The target is a DUF3168 domain-containing protein from the Sphingomonadaceae family of bacteria, and the sequence used here may be just one domain of it.

Target sequence: MIDPSLPLQAAIFAALRSEGVVNVFATVPAGTALPWTVIGDDQILSAYESAEMYECFADVHVFGKKPQHKEQAALVMTALNAPIVIENFGIVEYGFEESRNVDEKDNQVGHVVMTFRFLVQPL

The binder was a 77-residue minibinder that began as: GRYDLAGATPEQFVQQLKNIKLAILRAKPGGPDYREIIEKARQAFEDLLEQKPEYVENPSPEARALIEEVRRLLAAA

Here is the predicted structure of the unmutated complex.
């Protein structure tokens, strides 16, 4: 059994950086200027009893001074709507699940959360 | 959402065929979700072929062999 969480995070990071998404982090360093994009927590589910497959949900959080957040989110969509490479895993199914805006206390800051689904199997 | 392969390279097309083949081969016949796994693999295969008809019409030798094998495996499932 191989946990897909770290390879998936690395694959998302690489895809976002390759598409030109700026300031991609798992944890944003103090003092980082907007825009930034956070690869959020994932959820990994054992998908089936009859095969070793994992259903993975990954949240990507995009922050920016409006409308930078929407501009960066479009790049995230492009990057993750195409085939990505997950080390030691093959992707059986991929889907964009949803995109939602989240209100921030500073109304000039935009925040989009995008959820992506990957059904993967160890290679 | 549907896996978007419209921009796939020939190498990515072959890799996806391999992923589909592996999913079929690893599915345990008689298991409680065997039919669901096979149906997902079949849908992924149909979607792949639909999105890249040019690679189906003029496949590399490897892609040709994989397409034929996946068809055979799905027919036997």
């Amino acid at each position: 059994m191989i946990d897909p969480s770290l390879p998936l995070q690395a694959a998302i990071f690489a895809a976002l950086r390759s598409e030109g998404v700026v300031n991609v982090f798992a944890t944003v360093p103090a003092g980082t200027a907007l825009p930034w994009t956070v690869i959020g927590d994932d959820q990994i589910l054992s998908a089936y009893e009859s095969a070793e497959m994992y259903e993975c949900f990954a949240d990507v959080h995009v922050f920016g001074k409006k409308p930078q957040h929407k501009e960066q989110a479009a790049l995230v969509m492009t990057a993750l709507n195409a085939p990505i490479v997950i080390e030691n895993f093959g992707i059986v199914e991929y889907g964009f699940e949803e995109s939602r805006n989240v209100d921030e206390k500073d109304n000039q800051v935009g925040h989009v959360v995008m959820t992506f689904r990957f059904l993967v199997q160890p290679l | 959402g549907r896996y978007d392969l419209a921009g796939a390279t020939p190498e990515q097309f072959v890799q996806q065929l391999k992923n589909i083949k592996l999913a079929i081969l690893r599915a345990k016949p008689g298991g409680p979700d065997y039919r669901e796994i096979i149906e997902k693999a079949r849908q992924a295969f149909e979607d792949l072929l639909e999105q890249k008809p040019e690679y189906v019409e003029n496949p590399s030798p490897e892609a040709r062999a994989l397409i034929e094998e996946v068809r055979r495996l799905l027919a036997a499932a």

The site on the target combines strand residues, including Gly90 to Glu97 and Gln121, with loops at Ala47 to Ala51 and around Pro83. The binder presented its opening loop, its first two helices and the loop between them to this surface. All structures and outcomes here come from computation, and none was measured in an experiment.

A script chose the substitutions, all in the binder. Each candidate was compared with the baseline, the best design up to that point.

The first candidate combined N19D, A23N, R26A and D33Y, and it ranked far worse. In the baseline, binder Asn19, Ala23 and Arg26 hydrogen-bonded with the target's Ile91, Gln121 and Pro122, respectively, while Asp33 bonded to the backbone of target Glu49 and Ser50. Aspartate lacks asparagine's side-chain hydrogen-bond donor, and alanine cannot reach as arginine does. The candidate could not be placed reliably on the target, so these are only possible causes.

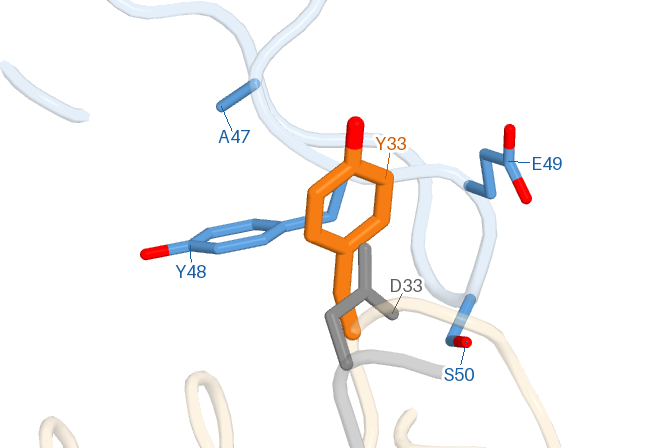
D33Y is overlaid on the baseline pose near target Ala47 to Ser50, with the old side chain gray, the new one orange and target residues blue. Throughout, dashed lines are the polar contacts of just the one model drawn; the description keeps to bonds found in a majority of the models.

Next came N19Q, A23G, D33K and A44M. Predicted binding was greatly reduced, and the pose was uncertain. Glutamine keeps the amide of binder Asn19 but holds it farther out, perhaps missing the target's Ile91 backbone. Glycine tends to loosen a helix, and lysine cannot accept hydrogen bonds as Asp33 could. Binder Ala44 had only grazed target Val92.

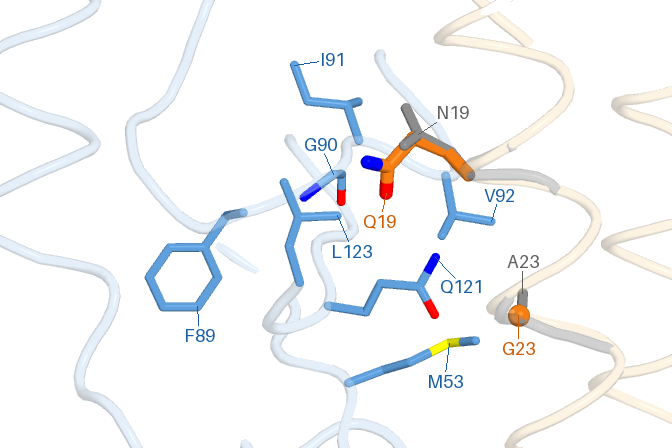
N19Q and A23G are superimposed on the baseline pose beside target Gly90, Ile91, Val92 and Gln121.

Y3H, K28L, E36Q and I37V made a much poorer predicted binder, with no dependable pose. Binder Tyr3 had rested against target Pro83, Ile91 and Tyr94. The binder's Lys28, Glu36 and Ile37 had together covered the target loop at Tyr48, Ser50 and Ala51. Smaller side chains at positions 3 and 37 may have thinned the packing in both places.

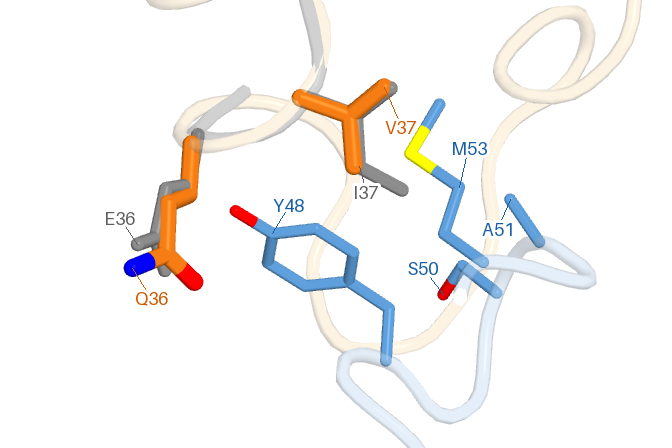
I37V and E36Q are shown on the baseline pose with target Tyr48, Ser50, Ala51 and Met53.

The pair Q16E and A23E, both in helix 1, was computed to be highly unfavorable. Binder Gln16 had hydrogen-bonded to the backbone of target Ile91, and Ala23 had used its own backbone to bond with target Gln121. No clear pose emerged, but two new negative charges this close to a largely uncharged surface could be costly to shield from water.

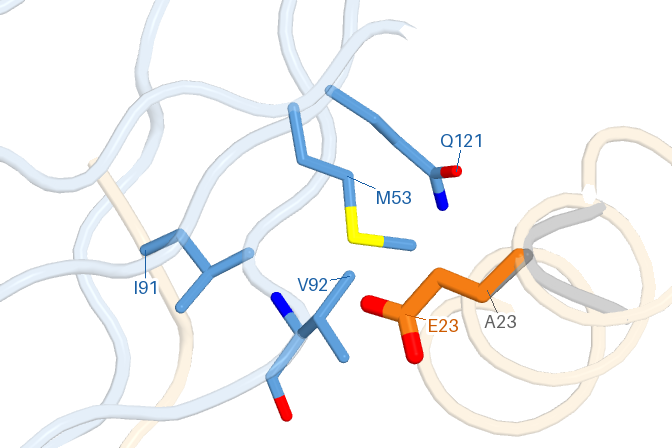
A23E is laid onto the baseline pose near target Met53, Ile91, Val92 and Gln121.

With N19I, L22K, R26K and K40R, the design ranked far worse and its placement became unreliable. Isoleucine has no side-chain group to replace the hydrogen bond from binder Asn19, and lysine put a charge where Leu22 had lain against target Gln121 and Leu123. The other two substitutions kept their positive charge but altered its reach, including at binder Lys40, which had formed a salt bridge with target Glu93.

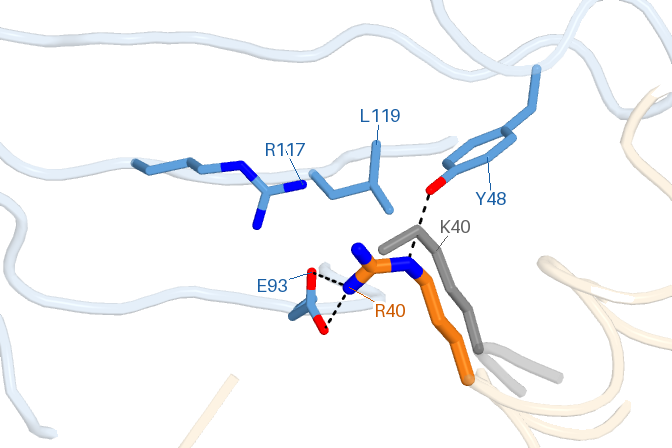
K40R is shown with target Tyr48, Glu93, Arg117 and Leu119.

A23H, E36R, I37F and K40M sharply reduced predicted binding. Methionine cannot make the salt bridge to target Glu93, and rings at binder positions 23 and 37 need more room than the residues they replaced. Position 36, next to target Tyr48, also reversed its charge. Without a trustworthy pose, these effects could not be separated.

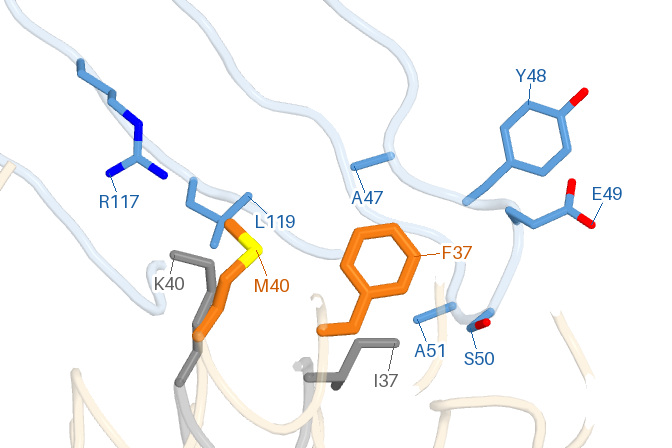
I37F and K40M appear alongside target Ala47 to Ala51, Arg117 and Leu119.

A candidate carrying N19R and L22V ranked far below the baseline, again without a settled pose. Binder Asn19 had fitted against target Gly90 while bonding to Ile91, a close approach that may not suit a long, charged arginine. Valine is shorter than leucine and less at home in a helix, so the contact with target Gln121 and Leu123 may also have suffered.

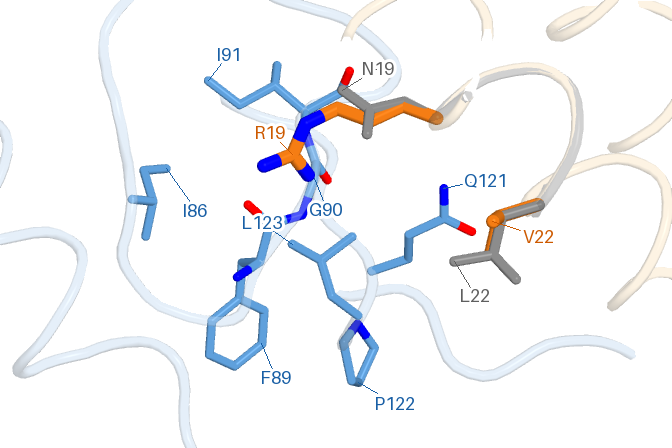
N19R and L22V are overlaid on the baseline pose near target Gly90, Ile91, Gln121 and Leu123.

Q16W, P32Q, E36S and A44I left predicted binding essentially unchanged. Binder Trp16 traded the hydrogen bond to target Ile91 for packing against Val92 and Tyr94. Binder Ile44 reached target Val92 and Glu93, Ser36 still touched Tyr48, and Gln32 made no lasting contact. Elsewhere, binder Tyr3 lost its backbone bond with target Tyr94. Gains and losses may have cancelled, and the baseline stayed, but the Gln16 hydrogen bond appeared to be replaceable.

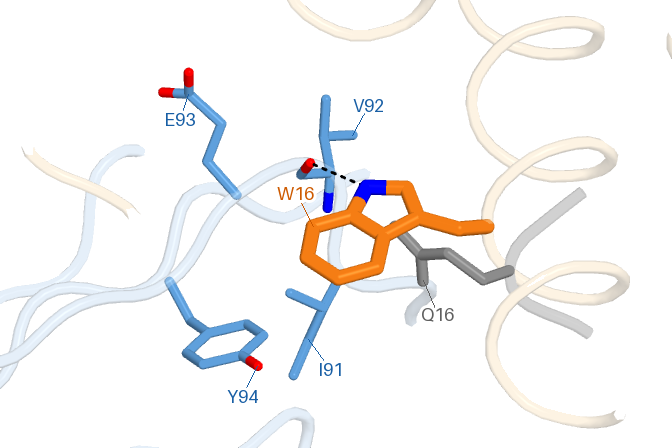
Q16W is shown beside target Ile91, Val92, Glu93 and Tyr94.

A23K with R26D gave a far poorer predicted binder whose position was uncertain. Binder Arg26 had donated a hydrogen bond to the backbone of target Pro122, which a short, negative aspartate side chain cannot do. Lysine also brought bulk and charge to a spot where the binder's backbone had come close to target Gln121.

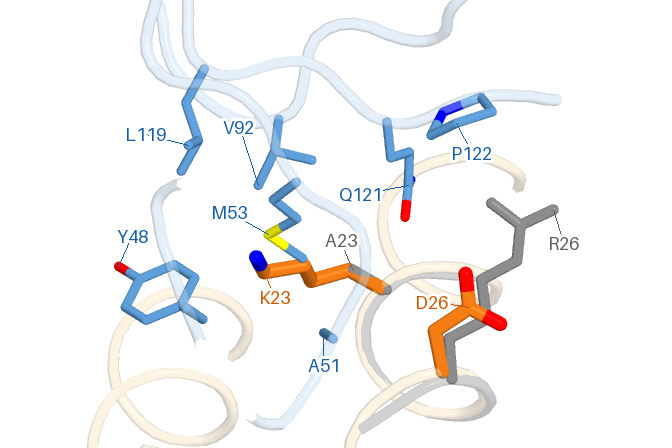
A23K and R26D are placed on the baseline pose near target Met53, Leu119, Gln121 and Pro122.

The set N19L, R26M, P32F and I37F was computed to be very unfavorable and yielded no convincing pose. All four new side chains were hydrophobic. Those at binder positions 19 and 26 could not supply the hydrogen bonds to the target backbone at Ile91 and Pro122, while the two phenylalanines may have crowded the target's Ser50 loop. Added greasy surface was evidently not enough.

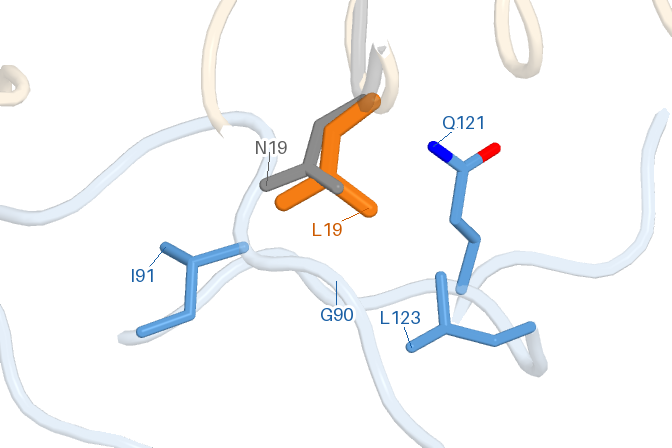
N19L is superimposed on the baseline pose with target Gly90, Ile91, Gln121 and Leu123.

R26A, D33T, I37A and A44L also ranked much worse. The alanines removed the binder side chains that had reached target Pro122 and packed against Tyr48, Ser50 and Ala51. Threonine is a weaker partner for backbone NH groups than the carboxylate of binder Asp33. The pose was too doubtful to show whether Leu44 gained anything near target Val92.

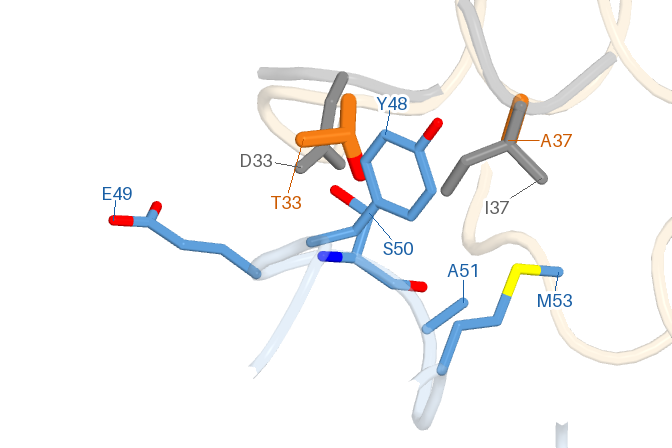
D33T and I37A are shown on the baseline pose beside target Tyr48 to Ala51 and Met53.

Predicted binding was reduced by Q16N, A23K, R26Y and D33S. The replacements at binder positions 16, 26 and 33 can all form hydrogen bonds, but their length or shape differs from that of the residues that had bonded to the target backbone. Geometry may therefore matter as much as polarity, though the pose was unreliable and Lys23 could equally have been responsible.

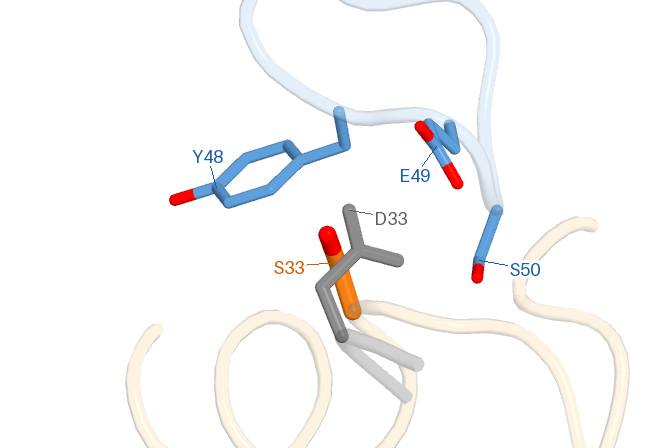
D33S is laid onto the baseline pose next to target Tyr48, Glu49 and Ser50.

The candidate with G1I, R2Y, A23Q and A27E ranked far worse and could not be positioned with confidence. Binder Gly1 and Arg2 had only brushed the target strand around Tyr94, and Ala27 had made similarly faint contact with Ser50 and Ala51. That makes the replacement of Ala23, with its bond to target Gln121, a plausible suspect, although it was never tested alone.

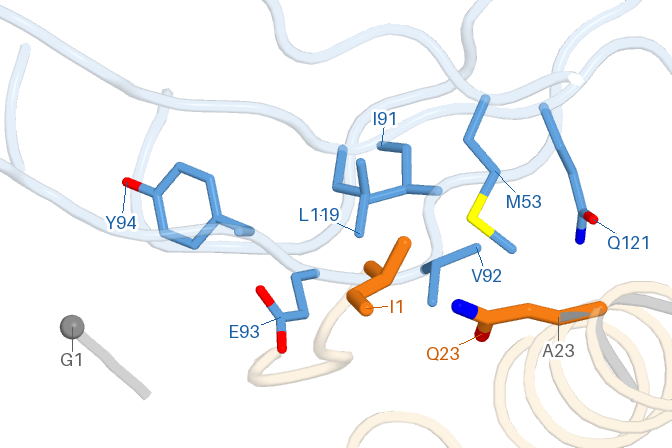
G1I and A23Q are overlaid on the baseline pose with target Ile91 to Tyr94 and Gln121.

D4N, Q16L, I37L and E54D greatly improved predicted binding. Binder Leu16 gave up the glutamine's hydrogen bond and packed against target Pro83, Ile91 and Tyr94, a hydrophobic patch well suited to leucine. Binder Leu37 kept the contacts with target Tyr48, Ser50 and Ala51 and added Met53.

Binder Asn4 largely let go of target Asn81, and position 54 stayed off the interface. Elsewhere, binder Asn19 and Lys40 gained packing against target Ile91 and Leu119, respectively, while Tyr3 lost its backbone bond with target Tyr94. The two leucines are the likeliest explanation, though neither was isolated. All four substitutions entered the new baseline.

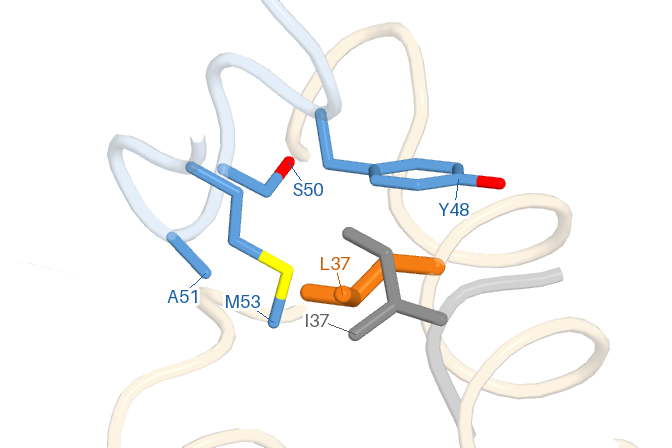
I37L is shown with target Tyr48, Ser50, Ala51 and Met53.

On that baseline, N4V and L5V ranked better. Binder Val4 formed a backbone-to-backbone hydrogen bond with target Tyr94, where Asn4 had made only glancing contact, and Val5 remained peripheral. Valine favors an extended backbone, so the pair may have helped the opening loop line up with the target strand. Binder Lys28 and Pro32 also gained packing against target Ser50 and Glu49, respectively, while Glu36 lost its contact with Tyr48. Both valines were carried forward.

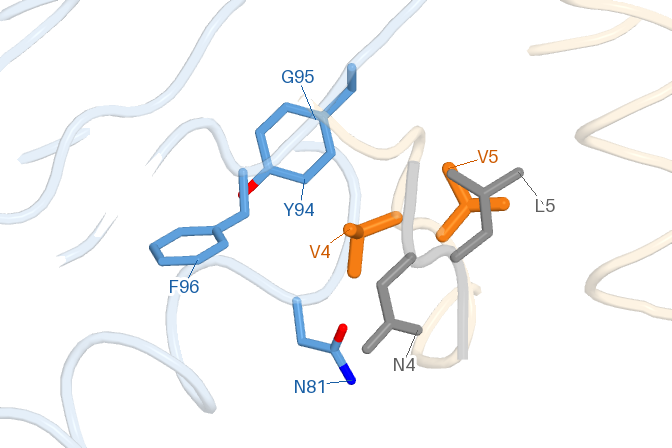
N4V and L5V are shown beside target Asn81, Tyr94, Gly95 and Phe96.

Adding Y3F, G7Y, D33K and K40R produced a much poorer predicted binder. Binder Lys33 lost the aspartate's hydrogen bonds to target Glu49 and Ser50, and binder Lys28 and Pro32 lost their hold on the same loop. Binder Arg40 formed a salt bridge with target Glu55 in place of Glu93 and remained near the positive Arg117.

Binder Phe3 shifted from target Glu93 to Gly95 and Glu97, and the backbone of Tyr7 bonded to target Tyr94. These new contacts apparently did not make up for the weakened grip on the loop, and the baseline was kept.

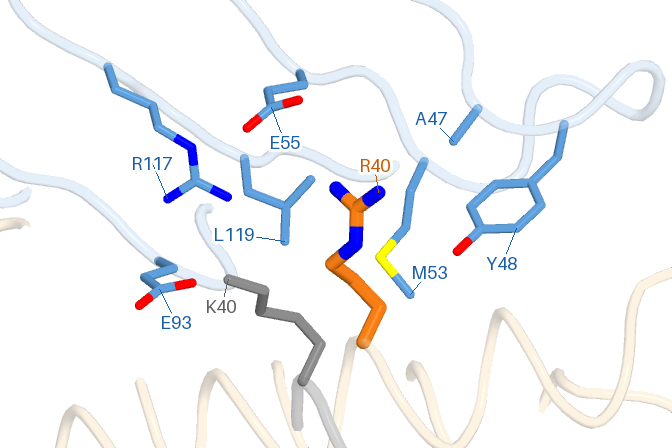
K40R is shown among target Tyr48, Met53, Glu55, Glu93, Arg117 and Leu119.

The best design overall was the candidate that introduced N4V and L5V. Relative to the start it carried D4V, L5V, Q16L, I37L and E54D. It ranked far better than the start, and its interface was predicted with confidence.

Final sequence: GRYVVAGATPEQFVQLLKNIKLAILRAKPGGPDYRELIEKARQAFEDLLEQKPDYVENPSPEARALIEEVRRLLAAA

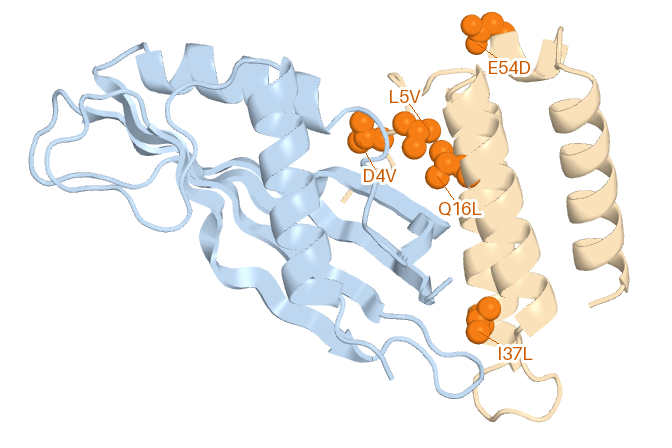
The final complex is shown with the target pale blue, the binder pale orange and the side chains that differ from the start as orange spheres.

Against this target, the predictions favor hydrophobic packing at two spots, with leucine at binder position 16 against target Pro83 and Ile91, and leucine at 37 against Tyr48, Ser50, Ala51 and Met53. They also favor valines at binder positions 4 and 5, with the backbone of the first bonded to target Tyr94.

Around that packing, they favor keeping polar side chains that meet the target's backbone: binder Asn19 for Ile91, Arg26 for Pro122 and Asp33 for Glu49 and Ser50. The preferred binder also retains Leu22 against target Gln121, a small alanine at 23, the Lys28 backbone bond to target Ser50 and the Lys40 salt bridge to target Glu93.

The predictions argue against replacing binder Asn19, Ala23, Arg26, Asp33 or Lys40, even with similar residues, and against shrinking position 37 or making it phenylalanine. Every candidate that did so ranked worse, but each carried other substitutions too, so the case against any single one remains an inference.